The target was an archaeal SprT-like domain-containing protein: MDPPSFPTELLATLSSRLTEEEAPFLPHLERELRLEWLDPDSSSLGNTHFEMNHHDLFKRRRLRSPPGPVTIGLHPMLVDDEVLLRHTLVHELLHAAGLLEHTERHTKLADEIAPPPTLSSSPVLRSLREGAISASGEKYWVCASCGYEWERRTMRKPARCLKCAKLM

The starting design was an 81-residue minibinder: QSRFFRGFQPILKALAILLNQMNPDIDEDKAMRLALQIQQALGFDGPDEASIRRALERYKDFIDVDEEVVERVERLLRRLR

Predicted structure:
Amino acid sequence: MDPPSFPTELLATLSSRLTEEEAPFLPHLERELRLEWLDPDSSSLGNTHFEMNHHDLFKRRRLRSPPGPVTIGLHPMLVDDEVLLRHTLVHELLHAAGLLEHTERHTKLADEIAPPPTLSSSPVLRSLREGAISASGEKYWVCASCGYEWERRTMRKPARCLKCAKLM
Amino acid sequence: QSRFFRGFQPILKALAILLNQMNPDIDEDKAMRLALQIQQALGFDGPDEASIRRALERYKDFIDVDEEVVERVERLLRRLR
Repeated sequence: MDPPSFPTELLATLSSRLTEEEAPFLPHLERELRLEWLDPDSSSLGNTHFEMNHHDLFKRRRLRSPPGPVTIGLHPMLVDDEVLLRHTLVHELLHAAGLLEHTERHTKLADEIAPPPTLSSSPVLRSLREGAISASGEKYWVCASCGYEWERRTMRKPARCLKCAKLM
Repeated sequence: QSRFFRGFQPILKALAILLNQMNPDIDEDKAMRLALQIQQALGFDGPDEASIRRALERYKDFIDVDEEVVERVERLLRRLR
């Protein structure tokens, strides 16, 4: 399986949105960054891996030194979900660029540059929703008052029975 | 074919627990956004309880989550370690 495409356009976008002080690794990523597909059993949609420990990485960031090899992994299920793939990749690119913590700015930048998809537009998010419903073990809602049953098609328990309107 | 892998199961169970005990006013897009943020926290240096709590706190006005629910979610996620 071919590796994910190198994100030249997104790196240019990040360069236009970030200062070197905010993102000191960014100028080095053309040389240092590689992309790979994660194991299908991975627990994450994406990750960023540096070859050095956390202490040394923060020192490199402060000194604006190159980070060394950086690997971004993307979950293979994203192949069919371009919008979520792009959102996930930008999230990880910000880490690779030197935004090492999950701050509000990190989240806002990722959302502005590559907004996440809605549930209706994302096969991956719909698959996660289906998995959460199955993991709950409850496939039907049941009214304790009248016994009426209907299929669970939402994650949220309804306030009232669809048939008798009494509190669930 | 199956699109859910064994690695996602703890996060799906945590999401199911949250949704079954939640404020009826939460919409599903916000719930899925929270699930995505929890996934993102798992992707950098592994599961991080502090990042999970920060994500839950960000949505506290939409999620009526007590400490017992937080502890159940954290226990499920520790299985990834």

The site spanned the target's loop from Asp41 to Leu45, the helices bearing His87, Asp111 and Leu128, and the loop around Met155. Every structure and outcome here came from computation, and none was measured. Each variant was compared with the baseline, the best design up to that point, and mutations always refer to the binder.

## Position 6

We began in a binder loop, where Arg6 formed a salt bridge with the target's Asp41. Arg6Phe was predicted to be harmful, and the variant could not be placed reliably on the target. A neutral ring cannot pair with a carboxylate, which probably mattered in this design.

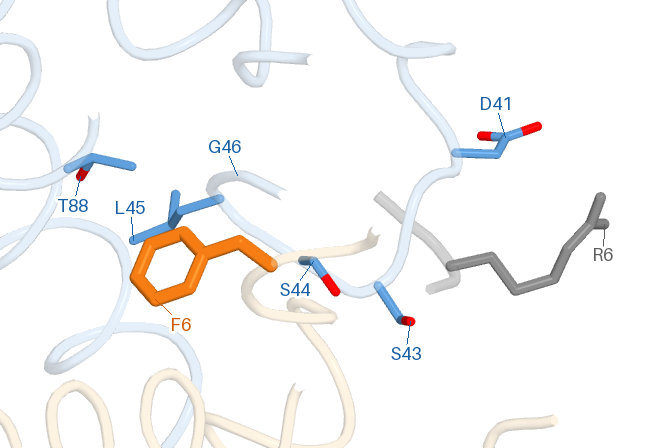
Arg6Phe, overlaid on the earlier pose near the target's Asp41 and Ser43, with the old side chain gray, the new one orange and target residues blue. Dashes in these pictures mark polar contacts in a single prediction; a bond that most other predictions lack is treated as absent in the text.

## Positions 3 and 19

Next came Arg3Ile and Leu19Lys. Arg3 had no lasting contact, while Leu19, in helix 1, lay against the target's Met155. The pair was expected to reduce affinity, and no dependable pose emerged. A charge beside methionine was a plausible culprit, though neither mutation was tested alone.

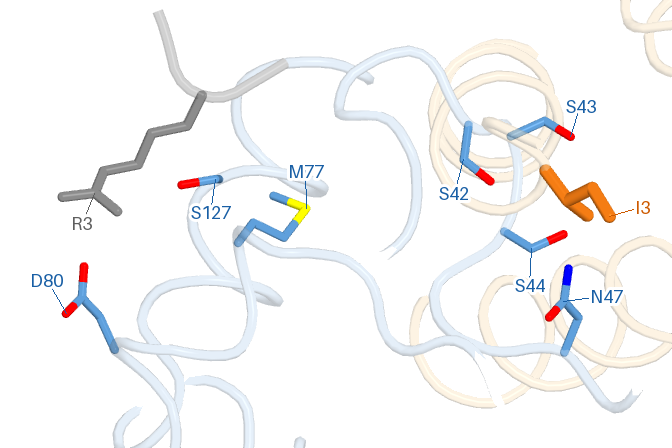
Arg3Ile, overlaid on the earlier pose near the target's Ser42, Ser43 and Met77.

## Position 43

Gly43Ser changed a loop residue that grazed the target's Gly46, Asn47 and Thr48. It was predicted to be helpful and entered the baseline. Serine only brushed the target's Ser44, Gly46 and Glu92, so the contacts offered no clear explanation.

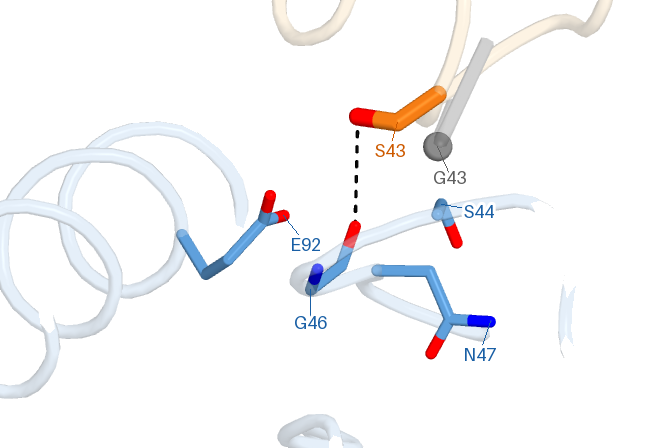
Gly43Ser with the target's Ser44, Gly46, Asn47 and Glu92.

## Positions 5, 8 and 28

This variant combined Phe5Leu, Phe8Ile and Glu28Asp. Phe5 had rested on the target's Met77, Ser127 and Leu128, and Phe8 on its Met77 and Ser43 to Leu45. Glu28, in helix 2, had paired with the target's Arg129 and contacted Met155.

Together they were expected to enhance affinity, and we kept all three. Both smaller hydrophobic residues touched less. Asp28, however, retained the salt bridge, packed against the target's Thr154 and hydrogen-bonded to the backbone of both Met155 and Arg156. The shorter acid may have fitted that loop better.

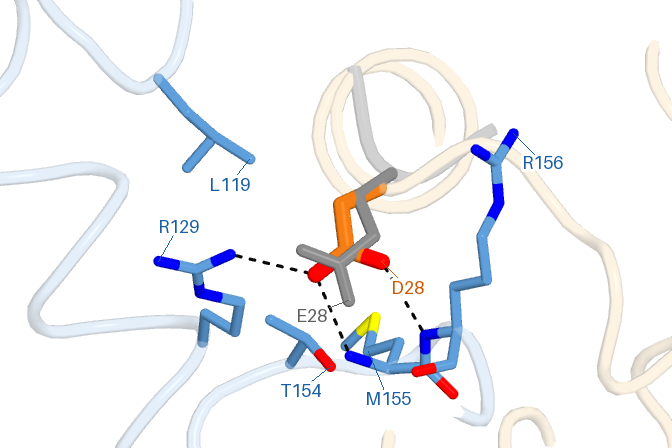
Glu28Asp with the target's Arg129, Thr154, Met155 and Arg156.

## Position 13

Lys13, in helix 1, just reached the target's Ala135. Reversing its charge with Lys13Glu was expected to hurt. Glutamate made the same faint contact, but the binder's Asp28 lost its bond to the target's Arg156, so the cost may have been indirect.

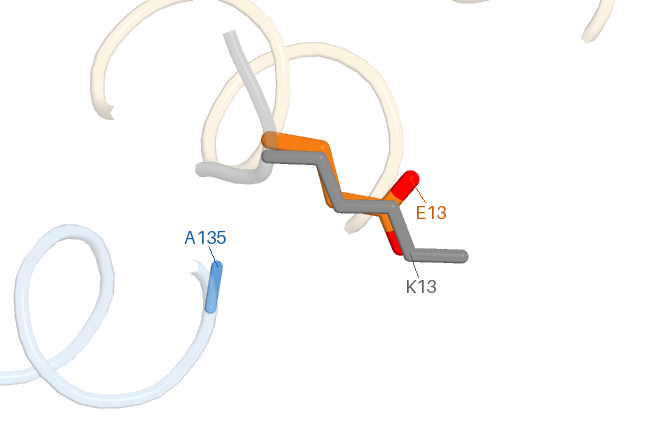
Lys13Glu beside the target's Ala135.

## Positions 26, 36 and 37

Ile26Leu, Leu36Val and Gln37Arg came together. Leu36 had packed against the target's Leu84, whereas Ile26 and Gln37 only skimmed its Arg156 and Thr107, respectively. The set was predicted to be very harmful, leaving no credible pose. Valine, shorter and less suited to helices, may have weakened the Leu84 contact.

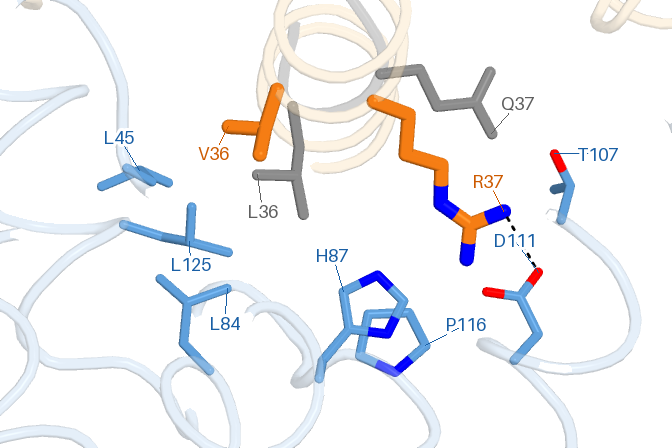
Leu36Val and Gln37Arg near the target's Leu84, Thr107 and Asp111.

## Positions 4, 26 and 44

Phe4Tyr, Ile26Tyr and Phe44Leu all fell in loops. Phe4 had touched the target's Leu45, His75 and Met77, Ile26 had grazed its Arg156, and Phe44 had met its Phe50 and Leu100.

Affinity was expected to drop sharply. Tyr26 gained a backbone bond to the target's Arg156, but Tyr4 left its Leu45 and Leu44 left its Phe50. Those hydrophobic contacts may have been worth more than their replacements.

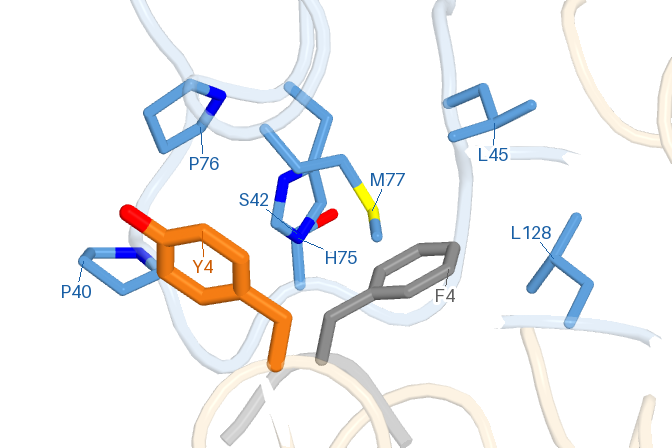
Phe4Tyr with the target's Pro40, Leu45, His75 and Met77.

## Positions 28, 31 and 45

We then saw Asp28Ser, Ala31Glu and Asp45Trp. Asp28 linked the target's Arg129 to its Met155 loop, while Ala31 and Asp45 lightly touched its Met155 and His54, respectively.

The combination was expected to hurt badly. Trp45 settled against the target's His54, but Glu31 made little contact, and Ser28 lost the salt bridge and backbone bonds. Removing that network seemed the likeliest cause.

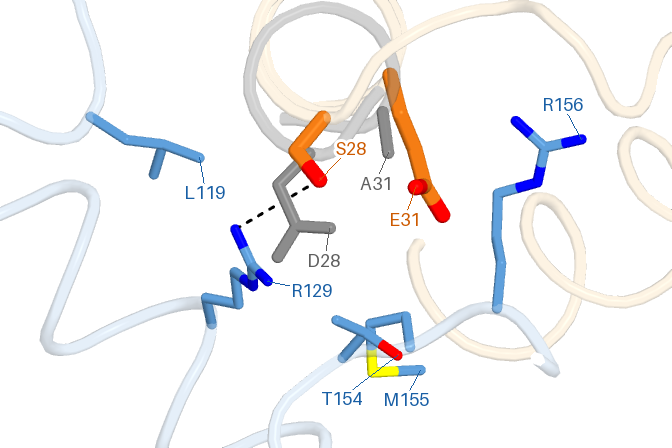
Asp28Ser and Ala31Glu near the target's Arg129, Met155 and Arg156.

## Positions 33, 39 and 40

Arg33Leu, Gln39Met and Gln40His altered helix 2. On the target, Arg33 had engaged Asp111 and Pro116, Gln39 had leaned on Leu45, and Gln40 had hydrogen-bonded to His87 and packed against His91. The predicted harm was large, and the pose became uncertain. Disturbing several polar contacts at once was perhaps too much.

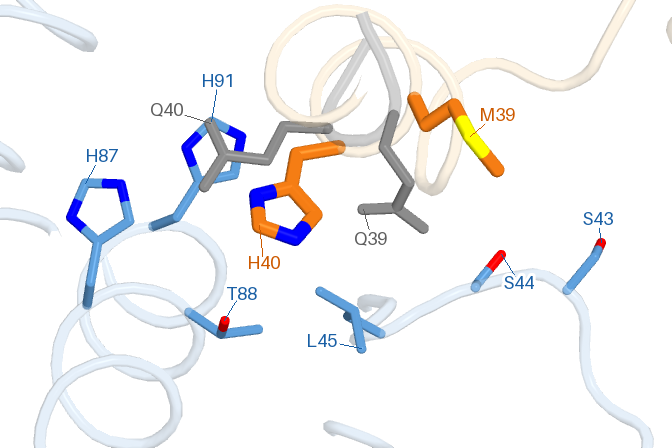
Gln39Met and Gln40His near the target's Leu45, His87 and His91.

## Positions 13 and 31

Lys13Glu returned alongside Ala31Leu, replacing residues that made glancing contact with the target's Ala135 and Met155, respectively. This variant was expected to reduce affinity. In a shifted pose, Leu31 packed against Met155, while Glu13 remained peripheral and the binder's Ile8 left the target's Ser43. Given its earlier result, glutamate was the natural suspect.

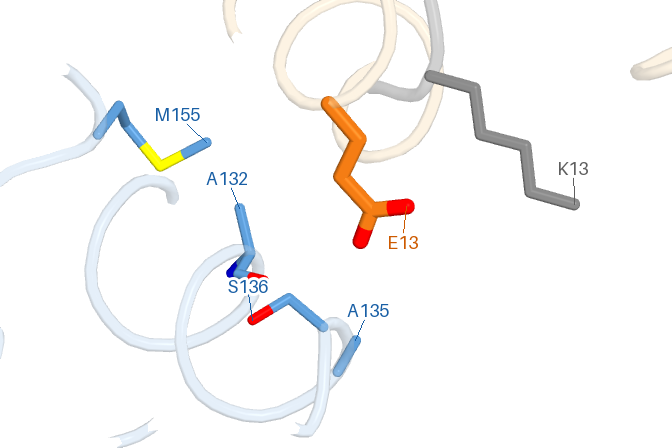
Lys13Glu near the target's Ala132, Ala135 and Ser136, with the old binder overlaid on the new pose.

## Position 13 again

Lys13Leu put a hydrophobic side chain where lysine had skimmed the target's Ala135. It was predicted to be strongly harmful, and no trustworthy pose remained. So faint an original contact did not explain so large a loss.

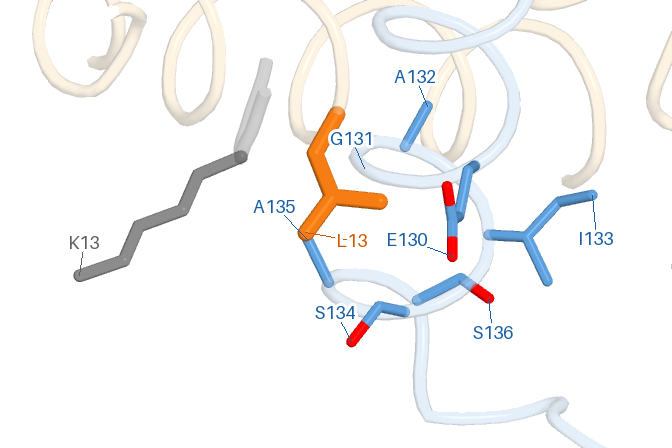
Lys13Leu, overlaid on the earlier pose near the target's Gly131, Ala132 and Ala135.

## Position 31

Ala31Leu now came alone, enlarging the helix 2 residue that scarcely reached the target's Met155. It was expected to help and joined the baseline. Leucine packed against the methionine, probably filling a nonpolar gap, and the pose shifted to bring the binder's Ile8 onto the target's Ser44 and Leu45. This also implicated Glu13 in the earlier pairing.

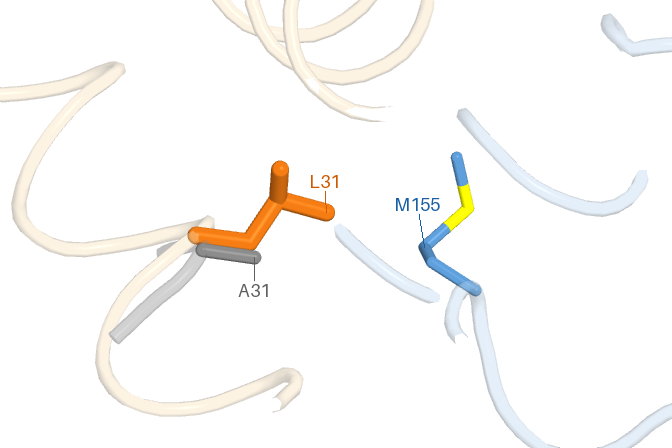
Ala31Leu beside the target's Met155.

## Positions 17 and 28

Ile17Asp and Asp28Asn followed. Ile17, in helix 1, now covered the target's Ala132 and Ala135, and Asp28 still held its Arg129 and Met155 loop.

A steep fall in affinity was expected. The pose moved, Asp17 lost contact, and Asn28 kept the target's Thr154 and Met155 but lost Arg129 and Arg156. An acid suits an alanine patch poorly, and an amide cannot form a salt bridge, so either could have been responsible.

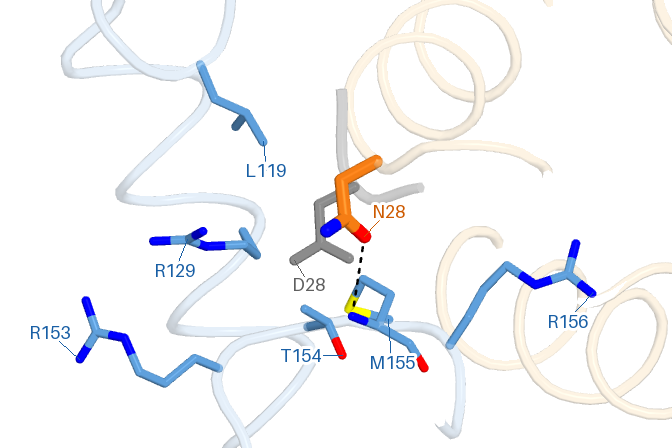
Asp28Asn with the target's Arg129, Thr154, Met155 and Arg156.

## Positions 8, 9 and 58

The next mutations were Ile8Asn, Gln9Tyr and Arg58Lys. On the target, Ile8 lay along Ser42 to Leu45, Gln9 touched Met77 and Leu128, and Arg58, from helix 3, hydrogen-bonded to His102, Thr103 and Thr107.

They were predicted to be harmless but no improvement, so the baseline stood. The pose shifted and Lys58 disengaged, while Asn8 and Tyr9 both bonded to the target's Ser43. Gains and losses may have cancelled.

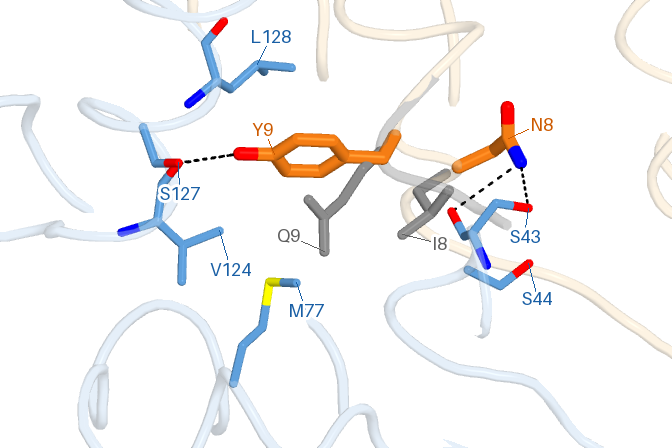
Ile8Asn and Gln9Tyr near the target's Ser43, Met77 and Leu128, with the old binder overlaid on the new pose.

## Positions 11 and 33

Ile11Phe and Arg33Asn replaced residues that, respectively, brushed the target's Ser43 and rested on its Pro116. The pair was predicted to be helpful and was carried forward. Phe11 found no stable partner, whereas Asn33 kept the target's Pro116 and bonded to the Pro117 backbone. A short amide plausibly suited that loop, though its effect was not isolated.

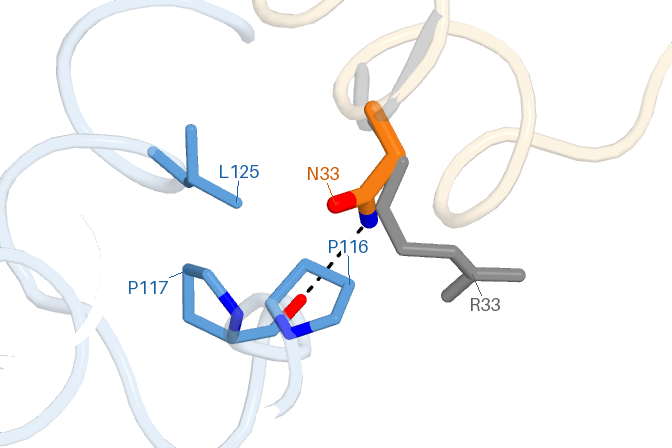
Arg33Asn with the target's Pro116, Pro117 and Leu125.

## Positions 6, 13 and 37

Arg6Phe, Lys13Glu and Gln37Arg reappeared together. By now Arg6 had no persistent contact, Lys13 lay on the target's Leu128 and Gly131, and Gln37 grazed its Asp111.

The trio was expected to enhance affinity and became the baseline. Arg37 formed a salt bridge with the target's Asp111, Glu13 added packing on its Ala132, and Phe6 stayed clear. Each had appeared in a losing variant, so context probably mattered: position 6 no longer had a salt bridge to lose, and position 13 sat differently.

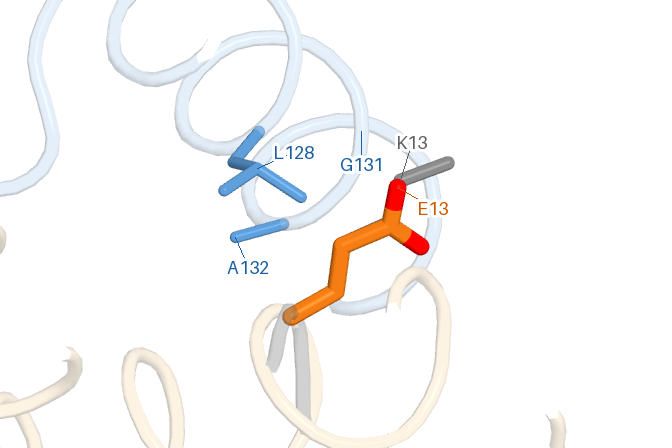
Lys13Glu with the target's Leu128, Gly131 and Ala132.

## What this target wanted

That variant was the best overall, with a confidently modelled interface and predicted binding far above the start: QSRFLFGIQPFLEALAILLNQMNPDIDDDKLMNLALRIQQALSFDGPDEASIRRALERYKDFIDVDEEVVERVERLLRRLR

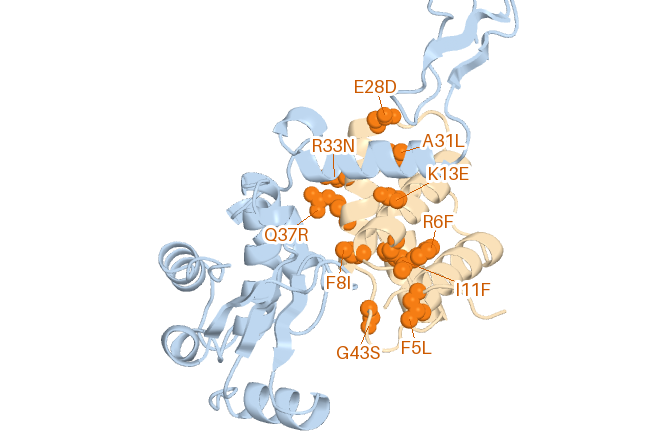
The final complex, with the target pale blue, the binder pale orange and side chains that differ from the start as orange spheres.

The predictions favored an acid at binder position 28, with aspartate joining the target's Arg129 to its Met155 loop, and a leucine at 31 against Met155. Hydrophobic side chains at binder positions 12, 17, 32 and 36 covered the target's Leu128, Ala132, Leu119 and Leu84. Polar partners completed the interface: the binder's Asn20 for the target's Met155 backbone, Arg37 for Asp111, and Gln40 for His87. The binder's Ile8 and Arg58 also made contacts, but looked more replaceable.

The predictions argued against leucine at 13 and, less directly because other mutations came along, against neutralizing 28, putting an acid at 17 or shortening 36. Positions 6 and 13 were best judged afresh whenever the pose changed.